Q: A tyrosine on one helix of the target, the antirestriction protein ArdA from Propionibacterium, lies against several side chains of a 91-residue minibinder. These are the two chains.

Target: MNPSYFRIKLARDEALERLCAWNKRPIREEIEVEYAKAVSVAVDENGLWKGVCLYVYENAGWTVFEELSGYHSFVDAEDWKAFAGDDSLVVAGYDEALLSAEFVVIENGTLVKNFTEIEDTPEKNVNQGTGFDEISSWVDVASFVDDDDLAYSGDGAVVIL

Starting binder: SLAKMVRKNLKRMYPELGEFSDELVDAFVDLVRFAESERGKDREALRPYVERVVRLAFEAGLTGEQIVDVYLHLRVNRRVVKMLRRVLAEQ

The predicted pose of the binder on its target:
């Protein structure tokens, strides 16, 4: 039970094309459903994820990708830079039980913040950047996620790669 | 906290139902925590926890499928969802 998402400042179709190129996977299914039904359509009869599953919607010029299957959790910042290209990206996620979080901000292709905290592998911890100094622990990432009005709101589509 | 996450999901998924009682939220939380314990590996031990959730959720206006959807969003163990579906089928 871990909130996790990434949002990129691109229109939905362009963001999806970027996602497919970055993952090197085509979209296999795209199902417009209300949020309450997102997980039920993303799993098979055995409760297993049908693939790389995301819940996708636009908000205020951003395309938001909520993680369902968790495939993109703790991707390295260099890989996020490749996804972002010259665009703006926010990556945020935390797990309260594991005392872990990730937070990456890229503004127009420039890395502004790269934060990783993982209790079990502290040698992978990272805290660097020229902004977001208030982000220094998983609790701060949780506060960011709770306050991000662009994420975890509204309805969209389940996308399965 | 788990209770906060449960309440947050319920509000996002079913805003039309209004506020959810602490008793209902606690029932969801208690089942999730029990299912993660060693005793929760016994499917029949899950039954009373599941029955309590079903009763309180129905009182709150949730349908059986909505209860299942909440647990799918909470990413709970498949044993819980399976017992939940069984209990609902007995109604």
């Amino acid at each position: 039970m871990n909130p996790s998402y990434f949002r990129i400042k691109l229109a939905r179709d362009e963001a999806l094309e970027r996602l497919c190129a970055w993952n090197k996977r085509p979209i296999r299914e795209e199902i417009e459903v209300e949020y309450a039904k997102a997980v039920s359509v993303a799993v098979d009869e055995n409760g297993l994820w049908k693939g790389v599953c995301l819940y996708v919607y636009e908000n205020a010029g951003w395309t938001v990708f909520e993680e369902l299957s968790g495939y993109h959790s703790f991707v390295d910042a260099e890989d996020w830079k490749a996804f972002a290209g010259d665009d703006s990206l926010v990556v945020a996620g935390y797990d309260e039980a594991l005392l872990s979080a990730e937070f990456v901000v890229i503004e127009n292709g420039t890395l502004v913040k790269n934060f990783t905290e993982i209790e079990d592998t502290p040698e992978k911890n990272v805290n660097q950047g020229t902004g977001f100094d208030e982000i220094s622990s998983w609790v701060d990432v949780a506060s960011f996620v709770d306050d991000d009005d662009l994420a975890y709101s509204g309805d969209g589509a389940v996308v399965i790669l | 906290s788990l209770a906060k996450m449960v309440r947050k999901n319920l509000k996002r998924m079913y805003p039309e139902l209004g506020e959810f009682s602490d008793e209902l939220v606690d029932a969801f939380v208690d089942l999730v925590r029990f299912a993660e314990s060693e005793r929760g590996k016994d499917r029949e031990a899950l039954r009373p926890y599941v029955e309590r959730v079903v009763r309180l959720a129905f009182e709150a206006g949730l349908t059986g499928e909505q209860i299942v959807d909440v647990y799918l969003h909470l990413r709970v163990n498949r044993r819980v969802v399976k017992m939940l579906r069984r209990v609902l089928a007995e109604q």

How should I read what follows?

A: Every structure and binding outcome here is a computer prediction, not a measurement. Each step mutates the incumbent, the best design so far, and is compared with it. Mutated residues are always the binder's, and the partners they touch are the target's.

Q: The first step takes arginine 12 to glutamine and aspartate 69 to asparagine. Arg12 lies against that tyrosine, Tyr35, and Tyr152, salt-bridges to Glu66 and hydrogen-bonds to the Gly154 backbone. Asp69 pairs with Lys37. What happens?

A: Predicted affinity falls sharply, and the complex has no reliable arrangement. Neutral amides cannot form salt bridges, which probably matters, though either mutation could be responsible.

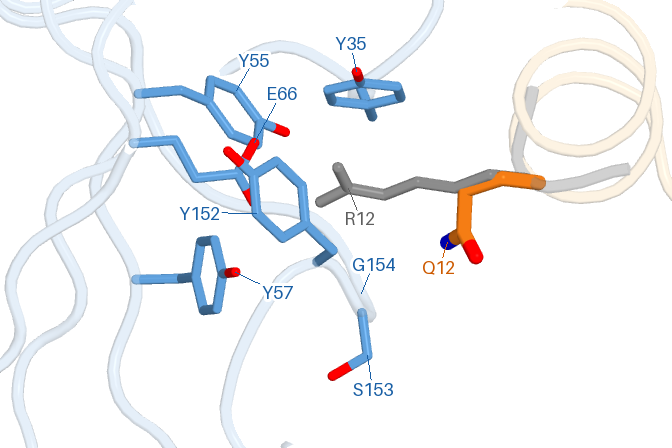
Arginine 12 to glutamine, overlaid on the earlier pose near Tyr35, Glu66 and Tyr152, with the old side chain gray, the new one orange and target residues blue. Only one of the repeated predictions is pictured each time, with dashes for its possible hydrogen bonds; the text goes by what most predictions agree on, which may be fewer bonds.

Q: What about arginine 12 to isoleucine, with asparagine 9 to aspartate? Asn9 only grazes Tyr35.

A: The calculation strongly disfavors the pair, and again the binder's placement is uncertain. Isoleucine lacks arginine's reach and charge, and a carboxylate may sit poorly beside the aromatic ring.

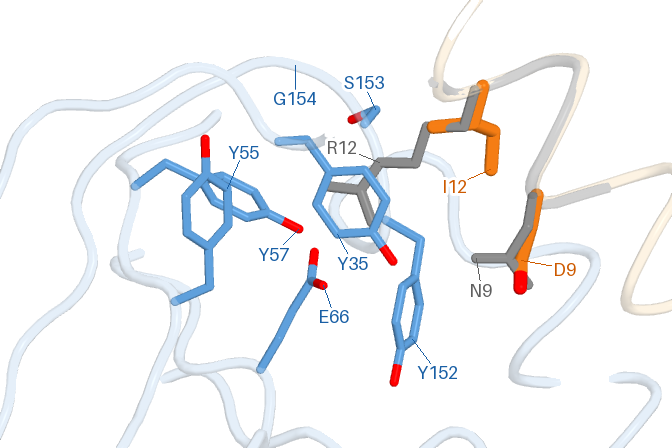
Arginine 12 to isoleucine and asparagine 9 to aspartate, overlaid on the earlier pose near Tyr35, Glu66 and Tyr152.

Q: Suppose we change asparagine 9 to leucine, and methionine 5 to arginine. Met5 rests on the target's Met1.

A: The modelled interface improves greatly, and this becomes the incumbent. Arg5 still rests on Met1, Leu9 only grazes Tyr35, and the binder's Arg75 loses a hydrogen bond to the Leu68 backbone. These contacts do not explain the gain, although leucine may suit the helix and the nearby ring better than asparagine.

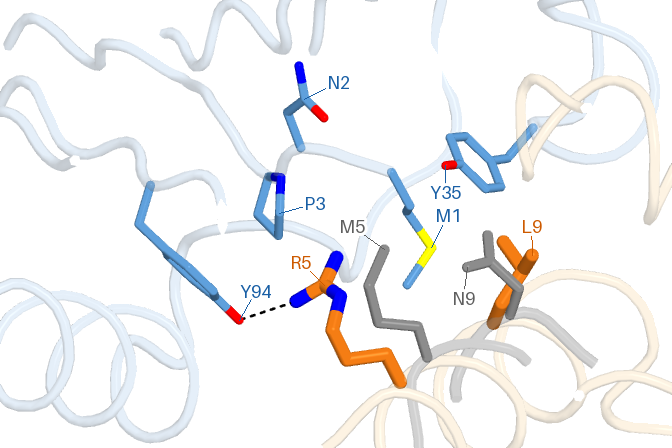
Methionine 5 to arginine and asparagine 9 to leucine, with the target's Met1, Pro3 and Tyr35.

Q: In the fourth helix, aspartate 69 goes to valine and leucine 74 to proline. Asp69 has its Lys37 salt bridge, while Leu74 just brushes Met1.

A: That pair is heavily disfavored, with no dependable pose predicted. Valine cannot pair with lysine, and proline lacks the backbone NH a helix uses, so both charge and shape may suffer.

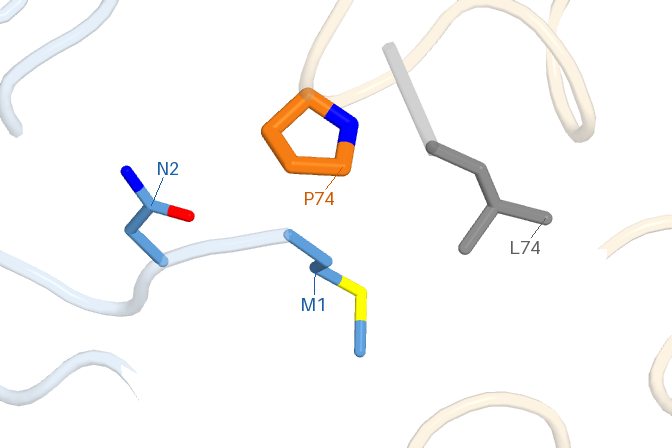
Leucine 74 to proline, overlaid on the earlier pose beside the target's Met1 and Asn2.

Q: Neither Val25 nor Val50 has a lasting contact with the target. What of valine 25 to isoleucine and valine 50 to isoleucine?

A: Predicted affinity rises, and both are carried forward. Neither isoleucine engages the target, but the binder's Arg5 gains a salt bridge to Glu96. The extra methyl groups may improve packing within the binder, an indirect effect at most.

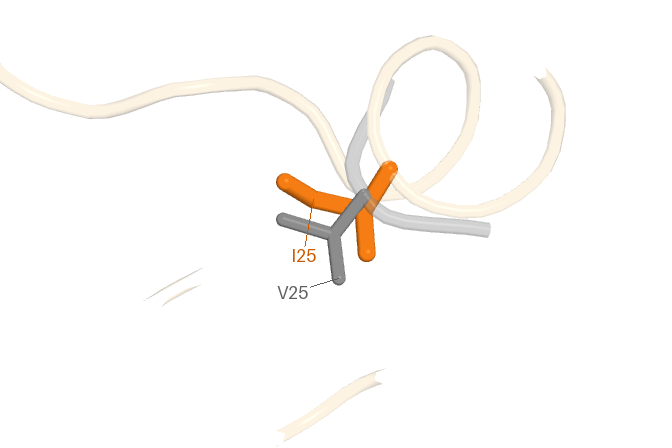
Valine 25 to isoleucine, with no target residue near enough to draw.

Q: How about glutamate 36 to arginine and glutamine 66 to glutamate? Neither original side chain holds on to the target.

A: The calculation favors them, giving a new incumbent. Arg36 reaches Ala97, while the binder's Glu66 makes no stable contact. The binder's Arg12 adds Ser153, and its His73 and Arg75 pick up Asn2, though salt bridges from Lys4 and Lys8 to Asp146 and from Arg5 to Glu96 disappear. Trading an acid for a base plausibly suits the neighborhood of the target's Glu96, but that mutation is not isolated.

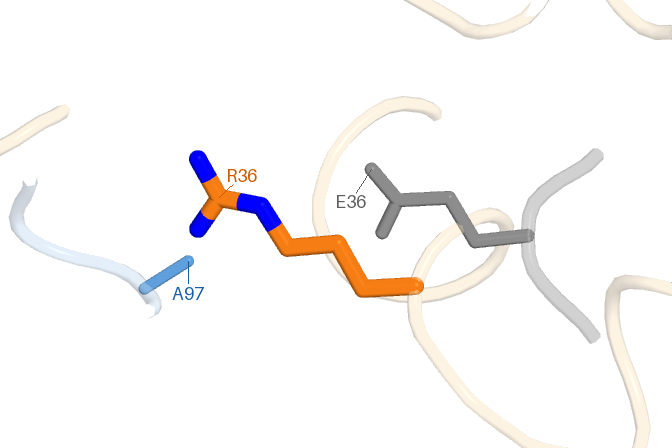
Glutamate 36 to arginine, beside the target's Ala97.

Q: Now arginine 5 to isoleucine and arginine 75 to tyrosine. In the incumbent, Arg5 hydrogen-bonds to Asn2 and lies against it and Pro3. Arg75 touches Asn2 and Trp49 and hydrogen-bonds to the backbone of Glu67 and Leu68.

A: The modelled interface deteriorates. Ile5 settles against Met1, Pro3 and Tyr94, but Tyr75 finds no steady partner. A rigid ring probably cannot reproduce the backbone bonds made by arginine's flexible, donor-rich side chain.

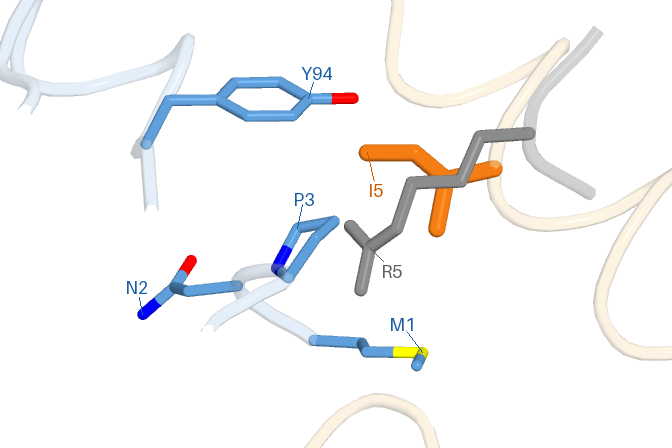
Arginine 5 to isoleucine, among the target's Met1, Asn2, Pro3 and Tyr94.

Q: And arginine 5 to serine, with serine 1 to methionine? Ser1 hardly meets Glu96.

A: Predicted affinity falls. The binder's new Met1 leans on Glu96, but Ser5 merely skims the target's Met1. Serine may be too short to cover Asn2 and Pro3.

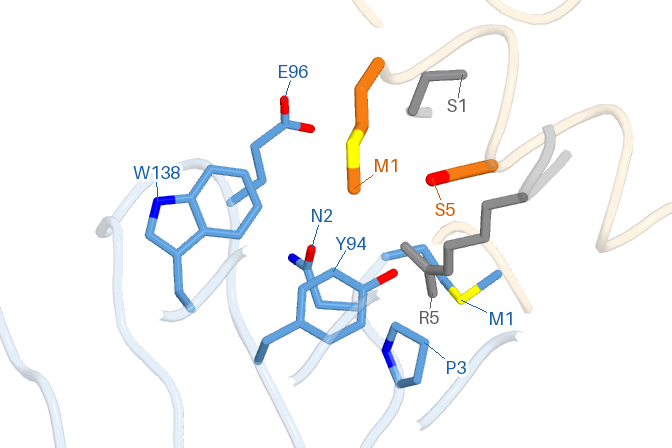
Arginine 5 to serine and serine 1 to methionine, near the target's Met1, Pro3 and Glu96.

Q: What follows from arginine 5 to histidine and leucine 74 to isoleucine? Leu74 lightly touches Asn2.

A: A large drop in predicted affinity. His5 contacts Pro3 and Tyr152, and the backbone of Ile74 bonds to Asn2, while the binder's Tyr14 and Leu72 lose Ala36 and Ser40, respectively. That suggests a shifted fit, perhaps because beta-branched isoleucine is less comfortable in the helix.

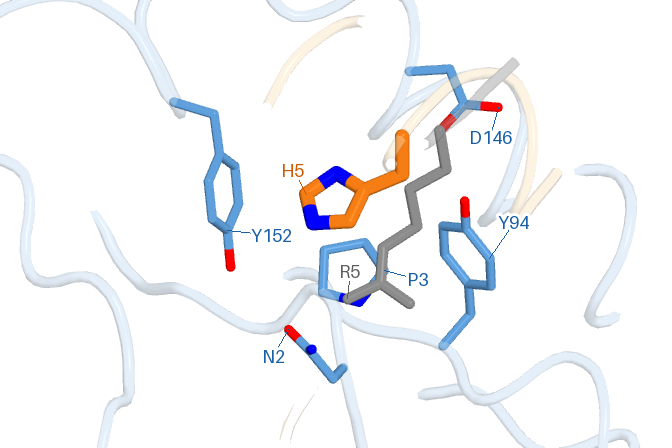
Arginine 5 to histidine, near the target's Asn2, Pro3 and Tyr152.

Q: Consider leucine 72 to tyrosine and arginine 75 to asparagine. Leu72 covers Val39 and Ser40, and Arg75 reaches the Glu67 and Leu68 backbone.

A: Here the modelled interface deteriorates badly. Tyr72 keeps only Val39, Asn75 scarcely reaches Asn2 and Trp49, and the binder's Glu65 loses a salt bridge to Lys37. Asparagine is likely too short, and tyrosine may fit the helical surface less snugly.

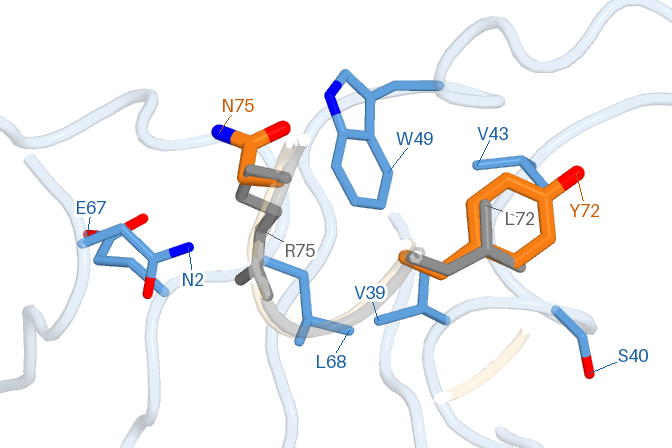
Arginine 75 to asparagine and leucine 72 to tyrosine, with the target's Val39, Ser40, Trp49, Glu67 and Leu68.

Q: What if we take arginine 75 to valine, and leucine 2 to asparagine? Leu2 makes only glancing contact with Glu96.

A: This is disfavored by the calculation. The binder's Asn2 bonds through its backbone to Glu96, and its Arg5 and Lys8 form salt bridges to Asp146, but Val75 is out of touch with the target. The added bonds apparently fail to make up for arginine's lost reach.

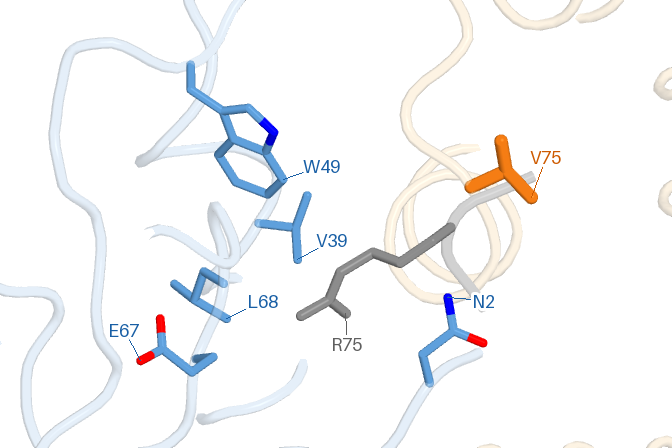
Arginine 75 to valine, near the target's Trp49, Glu67 and Leu68.

Q: Take arginine 12 to asparagine and arginine 36 to leucine. Arg12 spans Tyr35, Glu66 and the Tyr152 to Gly154 loop, and Arg36 touches Ala97.

A: Predicted affinity falls steeply. Asn12 retains both tyrosines and bonds to the Tyr152 backbone, but gives up Glu66, Ser153 and Gly154. Leu36 loses Ala97. Aromatic contact alone seems insufficient at position 12, although both mutations may contribute.

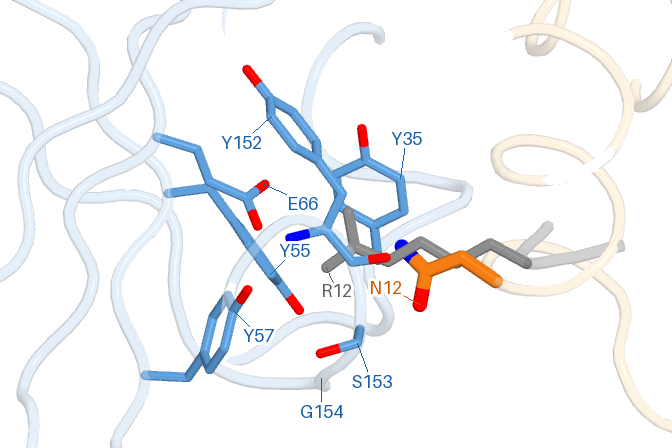
Arginine 12 to asparagine, among the target's Tyr35, Glu66, Tyr152 and Gly154.

Q: How do arginine 5 to tyrosine and leucine 9 to phenylalanine fare? Arg5 covers Asn2 and Pro3, and Leu9 now sits against Tyr35.

A: They are strongly disfavored, and the prediction cannot place the binder with confidence. The rings lie one helical turn apart, and either or both might crowd the interface.

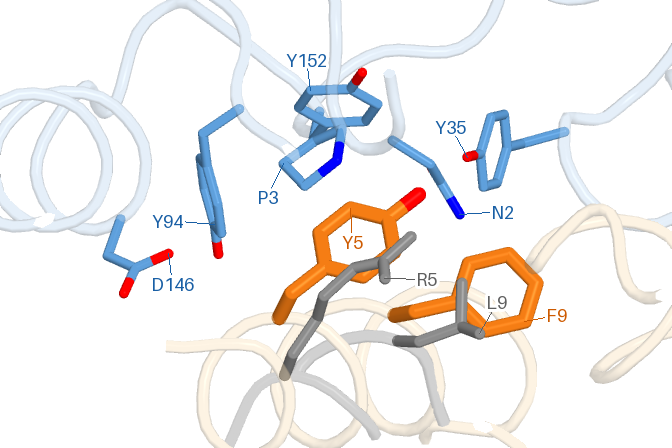
Arginine 5 to tyrosine and leucine 9 to phenylalanine, overlaid on the earlier pose near Pro3, Tyr35 and Tyr152.

Q: Next come arginine 5 to leucine and arginine 75 to histidine. Both arginines touch Asn2.

A: The modelled interface deteriorates. Leu5 keeps only Pro3. His75 preserves contact with Asn2 and Trp49 but not the bonds to the Glu67 and Leu68 backbone. Every substitute tried at 75 misses those bonds, so they probably matter.

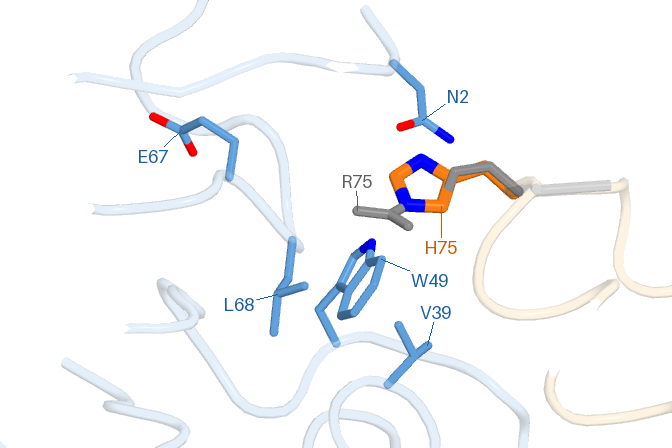
Arginine 75 to histidine, with the target's Asn2, Trp49, Glu67 and Leu68.

Q: What about histidine 73 to threonine and arginine 36 to valine? Arg36 touches Ala97. His73 nestles against Tyr35 and Val39, hydrogen-bonding to Tyr35, to the backbone of Tyr35 and Ala36, and through its own backbone to Asn2.

A: Predicted affinity falls a long way. Thr73 is left simply leaning on Tyr35, Val36 loses Ala97, and the binder's Leu72 and Arg75 let go of Ser40 and Trp49, respectively. Histidine's flat ring can pack and hydrogen-bond at once, which threonine probably cannot match here.

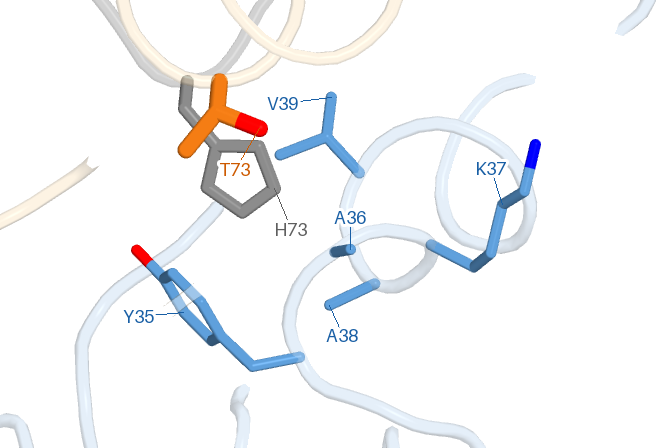
Histidine 73 to threonine, beside the target's Tyr35, Ala36 and Val39.

Q: Glu65 and Asp69 both pair with Lys37. What does changing glutamate 65 to tryptophan and aspartate 69 to tyrosine do?

A: The calculation disfavors it by a wide margin. Trp65 has no stable partner, and Tyr69 contacts Ser40, which the binder's Leu72 loses. Leaving Lys37 without its acidic partners is the likely cost.

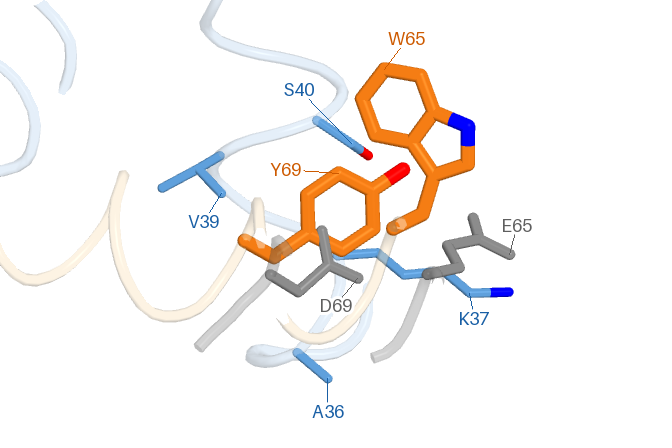
Aspartate 69 to tyrosine and glutamate 65 to tryptophan, near the target's Lys37 and Ser40.

Q: And arginine 5 to tyrosine, paired with glutamate 16 to lysine? Glu16 is in a loop, with no lasting target contact.

A: Predicted affinity is essentially unchanged, so the incumbent stays. Tyr5 rests on Pro3 without the Asn2 hydrogen bond, and Lys16 remains unengaged. Unless the lysine compensates, that bond is dispensable, and Phe9 becomes the likelier problem in the earlier tyrosine variant.

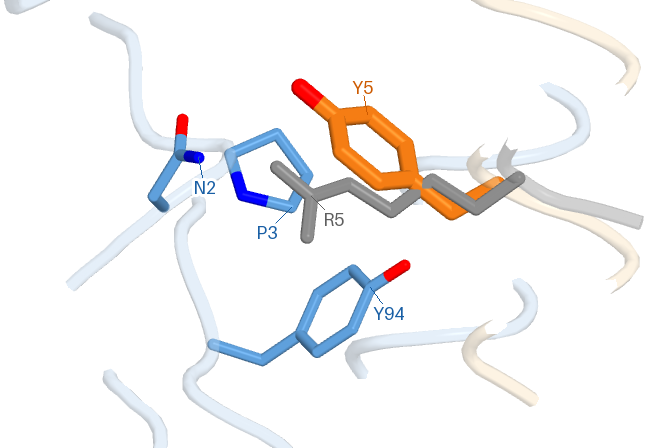
Arginine 5 to tyrosine, beside the target's Asn2, Pro3 and Tyr94.

Q: What of arginine 5 to phenylalanine and arginine 36 to aspartate, the residues lying against Pro3 and Ala97, respectively?

A: The modelled interface deteriorates. Phe5 contacts Asn2, Pro3 and Tyr152, while Asp36 hardly reaches Ala97. Since a similar ring at 5 appears tolerable, suspicion falls on returning an acid to position 36, though neither mutation is tested alone.

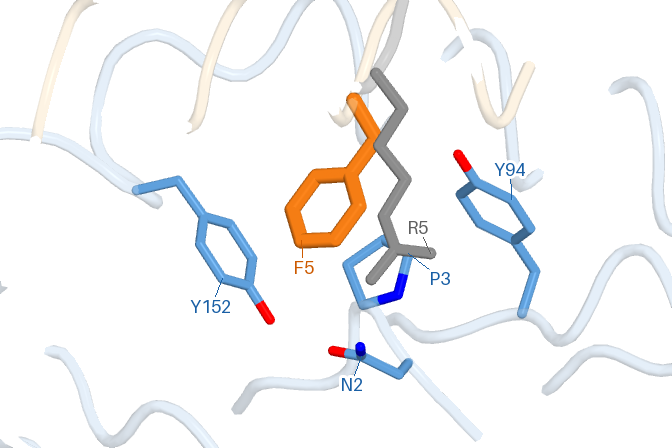
Arginine 5 to phenylalanine, with the target's Asn2, Pro3 and Tyr152.

Q: Which design comes out best overall?

A: The incumbent from the sixth step, carrying Arg5, Leu9, Ile25, Arg36, Ile50 and Glu66. Its interface is confidently modelled, and its predicted affinity is far above the starting design's.

Final binder: SLAKRVRKLLKRMYPELGEFSDELIDAFVDLVRFARSERGKDREALRPYIERVVRLAFEAGLTGEEIVDVYLHLRVNRRVVKMLRRVLAEQ

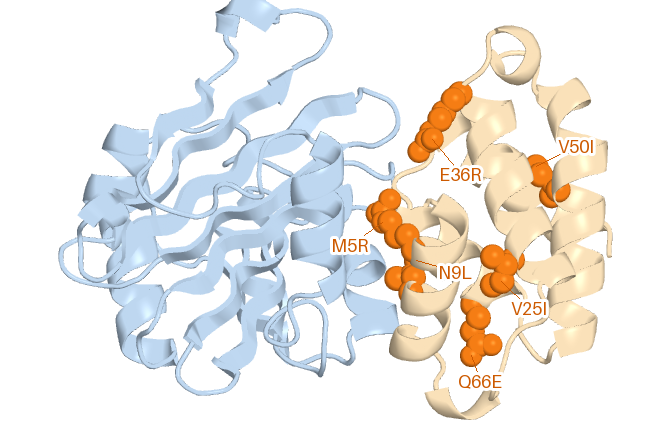
The final complex, with the target pale blue, the binder pale orange and the side chains that differ from the start as orange spheres.

Q: So what does this target want from a binder?

A: The predictions favor enclosing the target's Tyr35 with the binder's Leu9, Arg12, Met13 and His73. Position 12 seems to need arginine's length and charge to reach the target's Glu66 and Gly154, and position 73 a ring that also hydrogen-bonds. Along the same target helix, they favor acids at binder positions 65 and 69 for Lys37, and leucine at 72 for Val39 and Ser40.

Farther out, they favor the binder's Arg75 for the Glu67 and Leu68 backbone, and Arg36 beside Ala97. Position 5 looks more flexible, with arginine retained and tyrosine apparently tolerated over Pro3. Isoleucines at 25 and 50 are favored together, without direct contact.

The calculations argue against shortening the arginines at 12, 36 and 75, removing the acids facing Lys37, or putting phenylalanine at 9 or proline at 74. Extra salt bridges to the target's Asp146 do not rescue the variants that gain them. Because mutations come in pairs, each single-position preference remains an inference.